# Substitutions in a nanobody against a gammaproteobacterial protein

The target was a putative cytoplasmic protein from Gammaproteobacteria.

Target sequence: MSSGCGFPGAPASPALTPGCYGCTAPPGVADNVITEVFMQYSNQQRARVIHVEESDRLSFLPYLFGDDFMIAEMQVYALASKMITGYEGGFWHFIRLPDGGGYMMPDCGPVHLVNSENWFDRTVSADAAGIILTSLAINRRLWAHHDCDNAALTHLFRKRDAQLWSHIEFHPECNEIYAALD

Starting nanobody, numbered sequentially along the chain: QVQLQESGGGLVQAGGSLRLSCAASGRAKGLRYMGWFRQAPGKEREFVAAINRRDGATYDADSVKGRFAISRDNAKNTVYLQMNSLKPEDTAVYYCAAKYGKFFDFTAESFLYWGQGTQVTVSS

This is the structural model for those sequences.
């Protein structure tokens, strides 16, 4: 696994996690025939995501999560630690959606993801895992901001939630993502 | 994509009843909430009722509580709004709305998909 290693400290630093984790293929490739057909049909949809370049990593999480970005980032890593079997940290990609928002994605091959609250227990691509974990983090932070009457962050996270769900509905693994987020 | 189609609107006398339907087509299986908003002329769109398609929990605006009932038929991806004891102030365009995800705070901004609307007119 190519790993952007480092420790996620308390600084306003890039989303680096402790440890490096070997990964095989990029996420989103689950079934060669079906995945290749979907990728061919969605060639214009491939332009729907933008991998955030190294020079833009420091600005991406504040863009995505506003002033809450340190807490939201740590929620993503905490969820990964709980839900990915054998998670040992590693580098995370930041993915921008062209219509706004984005998500975080671990740099690894397929992962075994478990959500014990809804009995989800399946292997998914790293891309789907990243979307699931980011969506769960957004949902947790959205409720927190709403319950604290923080109107600005509630509005931001509501928008980020909607933007990510709009992406999920066209994802090749949408049924798995729906089940994990249930 | 999800498409929402309302039906059942019309003209009714005060005290009467109407039943609105909203059928979802497309990738409707993952939708968590479906519901209704309404907009009277010159007013902002307001929440009427919603149902959680997973567990059947319902939510009603105070202005319609006890008079309107939302229900679901998940096999048809359809929700219904039974409107009883209608009043002239219920006159509005009624919009079906739907969303994914567990967050719900009764705001129109939380909903991703919308129907074209169906007119309900309650005459005195």
């Amino acid at each position: 696994m190519s790993s952007g290693c480092g420790f996620p400290g308390a600084p306003a630093s890039p989303a680096l996690t402790p440890g490096c984790y070997g990964c095989t293929a990029p996420p989103g490739v689950a079934d060669n025939v079906i995945t290749e057909v979907f990728m061919q049909y969605s060639n214009q949809q491939r332009a729907r995501v933008i991998h955030v370049e190294e020079s833009d990593r420091l600005s991406f999480l504040p863009y995505l999560f506003g002033d809450d970005f340190m807490i939201a980032e740590m929620q993503v890593y905490a969820l990964a630690s709980k839900m990915i079997t054998g998670y040992e940290g590693g580098f995370w990609h930041f993915i921008r959606l062209p219509d706004g928002g984005g998500y975080m994605m671990p740099d690894c091959g397929p992962v075994h993801l478990v959500n014990s609250e809804n009995w989800f227990d399946r292997t998914v691509s790293a891309d789907a895992a990243g979307i699931i974990l980011t969506s769960l983090a957004i949902n947790r932070r959205l409720w927190a901001h709403h319950d604290c009457d923080n109107a600005a962050l509630t509005h931001l996270f509501r928008k980020r939630d909607a933007q990510l769900w709009s992406h999920i509905e066209f994802h090749p693994e949408c049924n798995e993502i729906y089940a994990a987020l249930d | 994509q999800v498409q929402l189609q309302e039906s059942g609107g019309g003209l009714v006398q005060a005290g009467g009843s109407l039943r609105l339907s909203c059928a979802a087509s497309g990738r409707a299986k993952g939708l968590r909430y479906m519901g209704w908003f309404r907009q009277a002329p010159g007013k902002e769109r307001e929440f009427v009722a919603a149902i959680n398609r997973r567990d059947g929990a319902t939510y009603d605006a105070d202005s319609v509580k006890g008079r309107f009932a939302i229900s679901r038929d998940n096999a048809k991806n359809t929700v219904y709004l039974q409107m009883n004891s209608l009043k002239p102030e219920d006159t509005a365009v009624y919009y079906c709305a739907a969303k994914y995800g567990k967050f719900f705070d009764f705001t129109a901004e939380s909903f991703l998909y919308w129907g074209q609307g169906t007119q309900v007119t309650v005459s005195s």

All structures and changes in binding came from computation, not measurement.

## CDR3 near target Trp143 and Arg158

The first mutant carried F103P in CDR3, where Phe103 had rested against the target's Leu142, Trp143 and His146. It scored below the starting design, which remained the working design. The nanobody adopted a different pose, and Pro103 made no lasting contact. Proline probably lacked the reach to cover this largely hydrophobic patch.

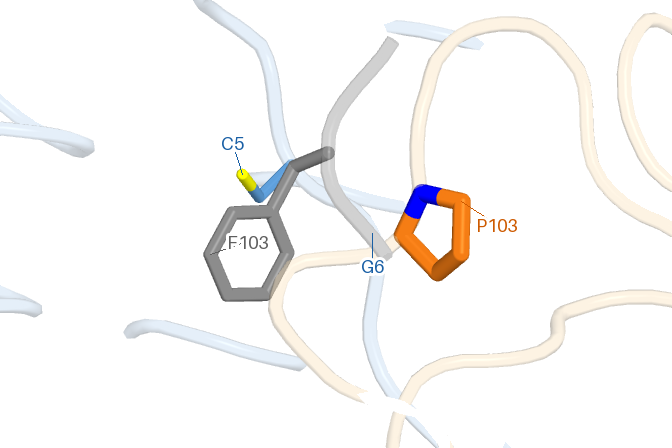
F103P with target Cys5 and Gly6, the old binder overlaid on the new pose (old side chain gray, new orange, target residues blue). Only one of the repeated predictions is pictured each time, with dashes for its possible hydrogen bonds; a bond that most other predictions lack is treated as absent in the text.

T107Q lengthened a CDR3 threonine that had only grazed target Arg158. Computed binding stayed about level, and the substitution was not kept. In a shifted pose, Gln107 lay against Arg158, while binder Glu109 lost its hydrogen bond to target His155. The two changes may have offset each other.

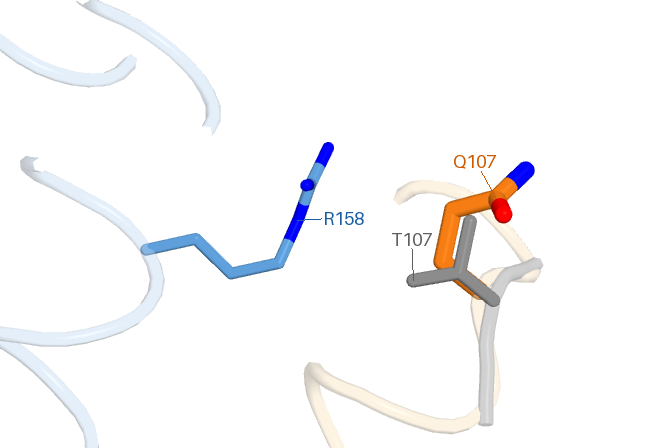
T107Q beside target Arg158, with the old binder overlaid on the new pose.

## CDR1 and CDR3 around target Tyr178

G30Y put a ring into CDR1, where Gly30 had scarcely reached target Tyr178. The result was a predicted gain, and this mutant became the working design. Tyr30 packed against the target's Tyr178, Ala179 and Asp182. The added surface apparently outweighed two losses at Asp182: packing by binder Arg54 and a hydrogen bond from binder Lys102 to its backbone.

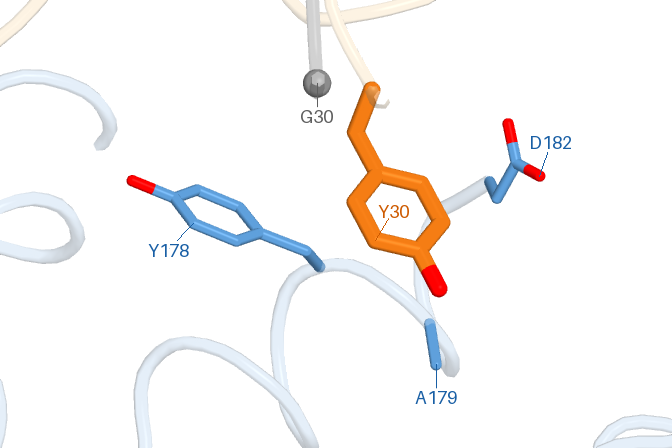
G30Y with target Tyr178, Ala179 and Asp182.

Y100R replaced a CDR3 tyrosine that had packed against target Trp165 and Tyr178 and hydrogen-bonded to the latter. Computed binding went down sharply, so Tyr100 stayed. Arg100 held only Trp165 in a shifted pose. Binder Asp105 also left target His146, and binder Glu109 lost its salt bridge to target Arg158. A flexible, charged chain was probably a poor replacement for a ring among aromatic neighbors.

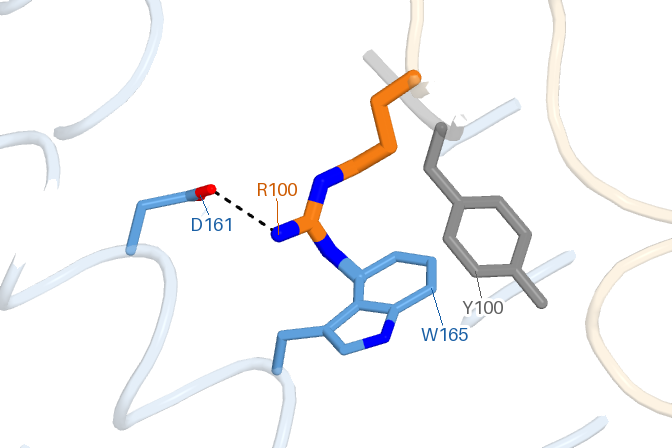
Y100R with target Asp161 and Trp165, the old binder overlaid on the new pose.

The next mutant combined R27S in CDR1 with Y100D, S110V and Y113V in CDR3. Arg27 had brushed target Glu169, Cys174, Asn175 and Tyr178, and Tyr100 had held target Trp165 and Tyr178. Ser110 had leaned on target Arg158, while Tyr113 had packed against and hydrogen-bonded to target Glu169. By the model, the mutant was far less likely to bind, and it was dropped. No reliable pose emerged. Losing the Tyr100 ring was a plausible contributor, though no substitution was isolated.

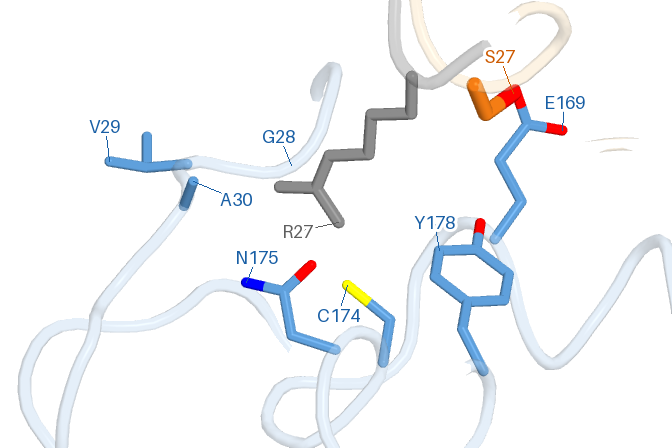
R27S overlaid on the earlier pose, with target Gly28, Val29, Ala30, Glu169, Cys174, Asn175 and Tyr178.

## Around target Trp165, Glu169 and Asp182

G101N added a side chain in CDR3, where Gly101 had made only glancing contact with target Trp165. The mutant scored far below the working design and was set aside. Asn101 hydrogen-bonded to target Asp161 and packed against it and Trp165, and binder Arg27 and Lys102 gained contacts too. However, binder Asp105 came off target His146, and the salt bridge from binder Glu109 to target Arg158 broke. In this version of the loop, making room for a side chain may have cost more than it returned.

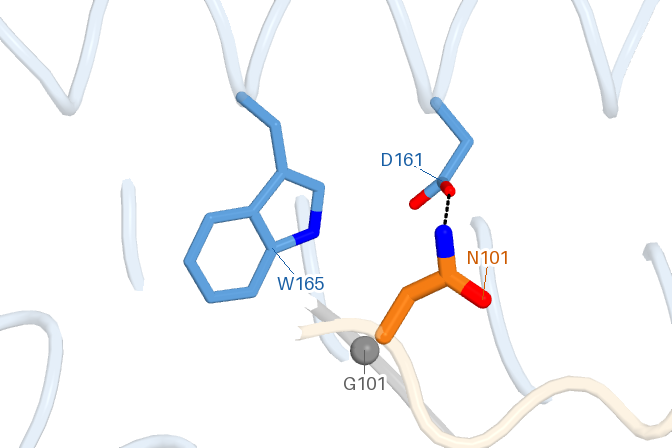
G101N with target Asp161 and Trp165.

G101T put a branched residue in place of the same glycine beside target Trp165. This brought a predicted loss and was not retained. Thr101 packed against target Asp161 and Trp165, but despite gains elsewhere, the same binder Asp105 and Glu109 contacts disappeared, again suggesting a disturbed loop.

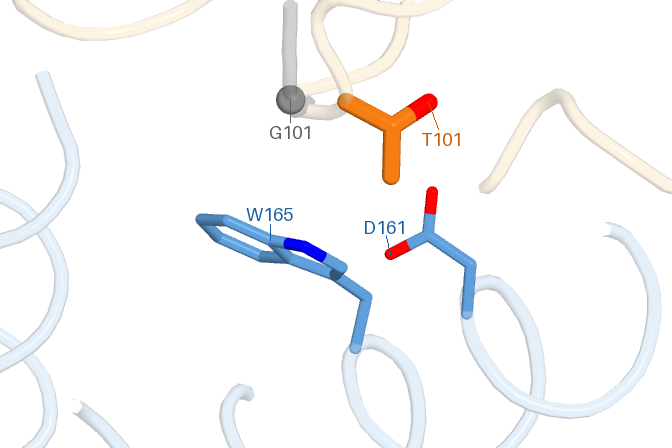
G101T with target Asp161 and Trp165.

Y113F removed the hydroxyl from the CDR3 tyrosine that had both hydrogen-bonded to and rested on target Glu169. Predicted binding was essentially unchanged, and Tyr113 stayed. Phe113 preserved the packing without the hydrogen bond, so that bond seemed to add little.

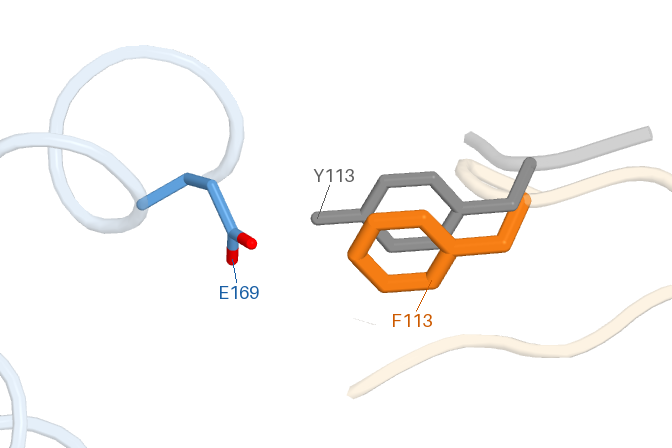
Y113F beside target Glu169.

Y30H and R32I in CDR1 came together with G101N and F104L in CDR3. Tyr30 had covered target Tyr178, Ala179 and Asp182, and Arg32 had formed a salt bridge with that aspartate. Gly101 and Phe104 had lightly touched target Trp165 and Trp143, respectively. The predicted loss was large, and none was kept. The model could not place this nanobody with confidence. G101N had been costly alone, and removing the salt bridge may have added to the damage.

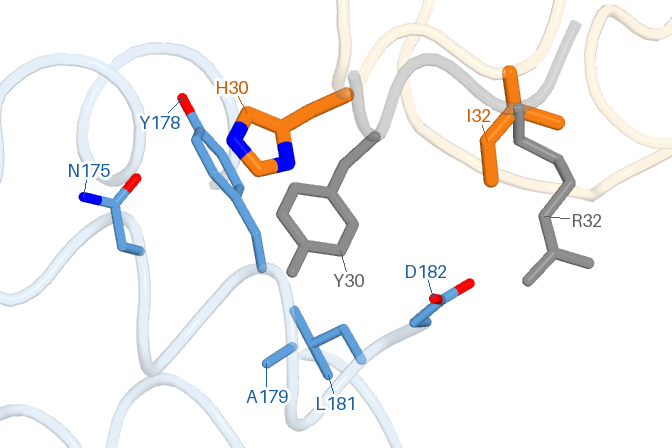
Y30H and R32I with target Asn175, Tyr178, Ala179, Leu181 and Asp182.

G101F introduced a ring where the CDR3 glycine had skimmed target Trp165. Computed binding went far down, so glycine remained. Phe101 reached target Asn139, Asp161 and Trp165, and binder Phe104 settled on target Trp143 and His146, but binder Asp105 again left His146. As with asparagine and threonine, the extra contacts apparently failed to pay for rearranging this loop.

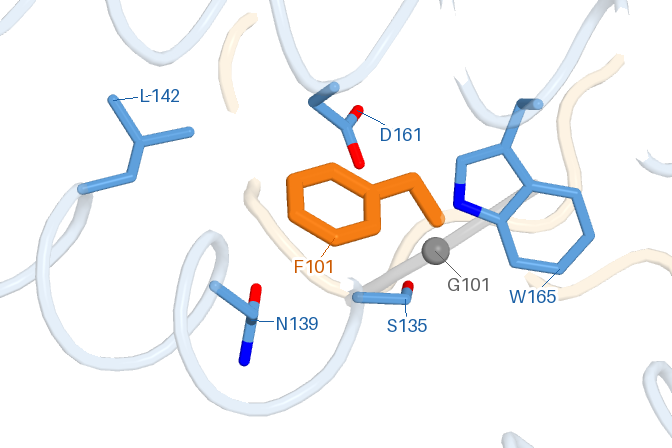
G101F with target Ser135, Asn139, Leu142, Asp161 and Trp165.

## CDR3 across target Asn139, Leu142 and Arg158

Another mutant joined Y30N in CDR1 to F103Y, T107A and S110M in CDR3. Tyr30 had lain on target Tyr178, Ala179 and Asp182, and Phe103 on target Leu142, Trp143 and His146. Thr107 and Ser110 had both packed against target Arg158, the threonine also hydrogen-bonding to it. The mutant scored above the working design and replaced it.

In the shifted pose, Asn30 kept only Tyr178, and Ala107 still touched Arg158 without the hydrogen bond. Tyr103 met target Asn139, Leu142 and Trp143, while Met110 spanned target Leu142, Arg158 and Asp161. Methionine's longer nonpolar reach may have helped, but the credit could not be divided.

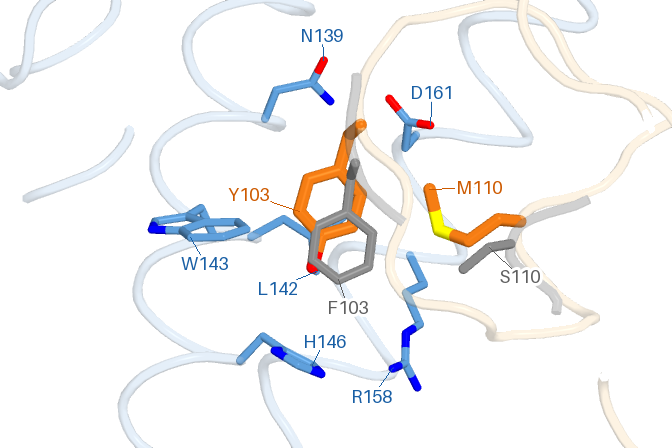
F103Y and S110M with target Asn139, Leu142, Trp143, His146, Arg158 and Asp161.

F104P changed a CDR3 residue that by then had no persistent contact with the target. Computed binding went up, making this the working design. Pro104 made no stable contact either. The pose shifted, binder Asp105 left target His146, and binder Glu109 lost its salt bridge to target Arg158, so neither interaction was indispensable. The contacts did not explain the gain; proline may have favored a useful loop shape.

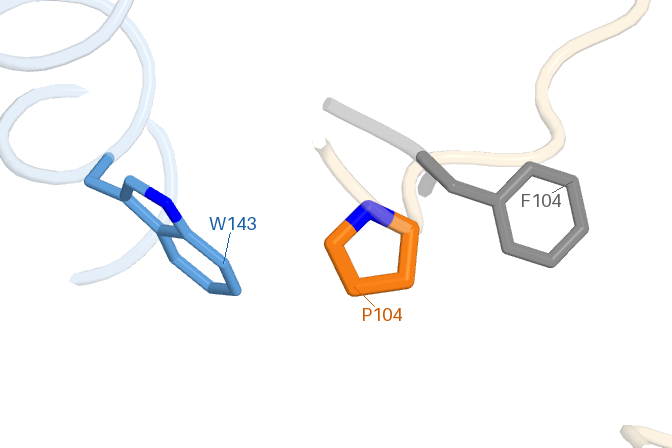
F104P with target Trp143, the old binder overlaid on the new pose.

## The loops facing target Asp182, Asp161 and Tyr178

R32P, R54A, Y103K and Y113F were made together. Arg32 in CDR1 and Arg54 in CDR2 had each formed a salt bridge with target Asp182. In CDR3, Tyr103 had rested on target Asn139, and Tyr113 had held target Glu169. The mutant was much less likely to bind, by the model, and was discarded. Its pose was uncertain. Y113F had been neutral earlier, so suspicion fell on the other substitutions, including the removal of both positive charges beside Asp182.

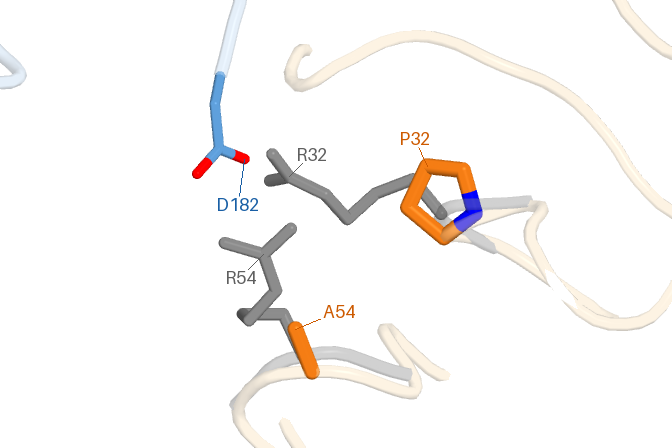
R32P and R54A overlaid on the earlier pose, with target Asp182.

The following mutant carried N30H in CDR1 and G101I, Y103M and E109N in CDR3. Asn30 had packed against target Tyr178 and Tyr103 against target Asn139, while Gly101 had grazed target Trp165. Glu109 had hydrogen-bonded to target His155 and leaned on target Arg158. A large predicted loss left the working design unchanged.

The pose shifted, with His30 still on Tyr178, Ile101 on target Asp161 and Trp165, and Met103 on target Leu142, Trp143 and His146. Asn109 kept Arg158 but not His155. Binder Tyr100 lost its hold on target Glu169, and binder Met110 left target Asp161. These losses may have mattered, but no single substitution could be blamed.

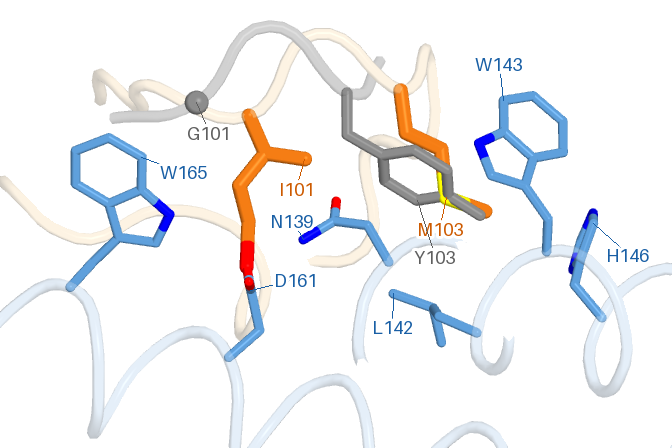
Y103M and G101I with target Asn139, Leu142, Trp143, His146, Asp161 and Trp165.

G101N was then made in the altered CDR3, where Gly101 still only brushed target Trp165. It scored about level with the working design and was not adopted. The pose shifted, and Asn101 hydrogen-bonded to target Asn139 and Asp161. Given its earlier large predicted loss, tolerance at this position probably depended on the surrounding loop.

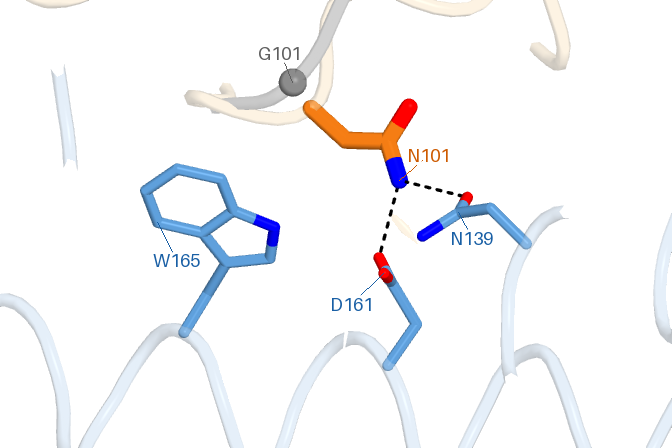
G101N with target Asn139, Asp161 and Trp165, the old binder overlaid on the new pose.

N30Y returned tyrosine to CDR1, where Asn30 had sat against target Tyr178. Computed binding went down, and Asn30 stayed. In a shifted pose, Tyr30 packed against target Asn175 and Tyr178 and hydrogen-bonded to Asn175. These contacts did not explain the loss, although the ring no longer reached target Ala179 and Asp182 as it had when it replaced glycine.

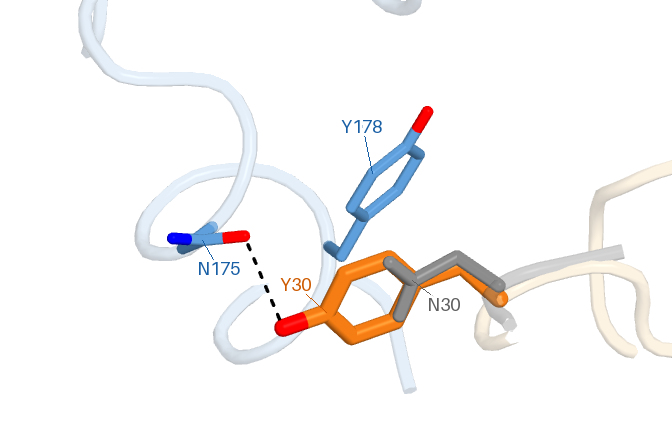
N30Y with target Asn175 and Tyr178.

## The whole interface

The best design carried G30N, F103Y, F104P, T107A and S110M. It scored far above the start, and its interface was modelled with confidence.

Final sequence: QVQLQESGGGLVQAGGSLRLSCAASGRAKNLRYMGWFRQAPGKEREFVAAINRRDGATYDADSVKGRFAISRDNAKNTVYLQMNSLKPEDTAVYYCAAKYGKYPDFAAEMFLYWGQGTQVTVSS

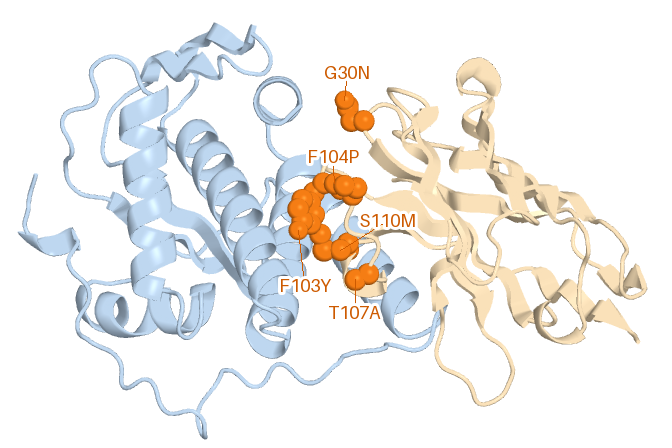
The final complex, with the target pale blue, the binder pale orange and side chains that differ from the start as orange spheres.

The predictions favored an aromatic residue at binder position 100, where tyrosine lay against target Trp165, Glu169 and Tyr178. Nearby, binder Leu112 covered target Ala162, Trp165 and Ser166, and either tyrosine or phenylalanine at binder position 113 suited Glu169. Favored designs also kept complementary charges, with binder Arg32 and Arg54 at target Asp182 and binder Asp105 and Glu109 at target Arg158 and His155, though none was changed alone.

Binder Asn30, Tyr103, Ala107 and Met110 were favored as a set, placing polar groups by target Tyr178 and Asn139 and nonpolar chains against Arg158. Proline suited binder position 104, which made no lasting contact, but not position 103, where it replaced a packed ring. The predictions argued against a charged residue at binder position 100, and nothing tried at 101 improved on glycine. Added contacts alone were a poor guide, and at binder positions 30 and 101 the predicted value of a side chain depended on the rest of the design.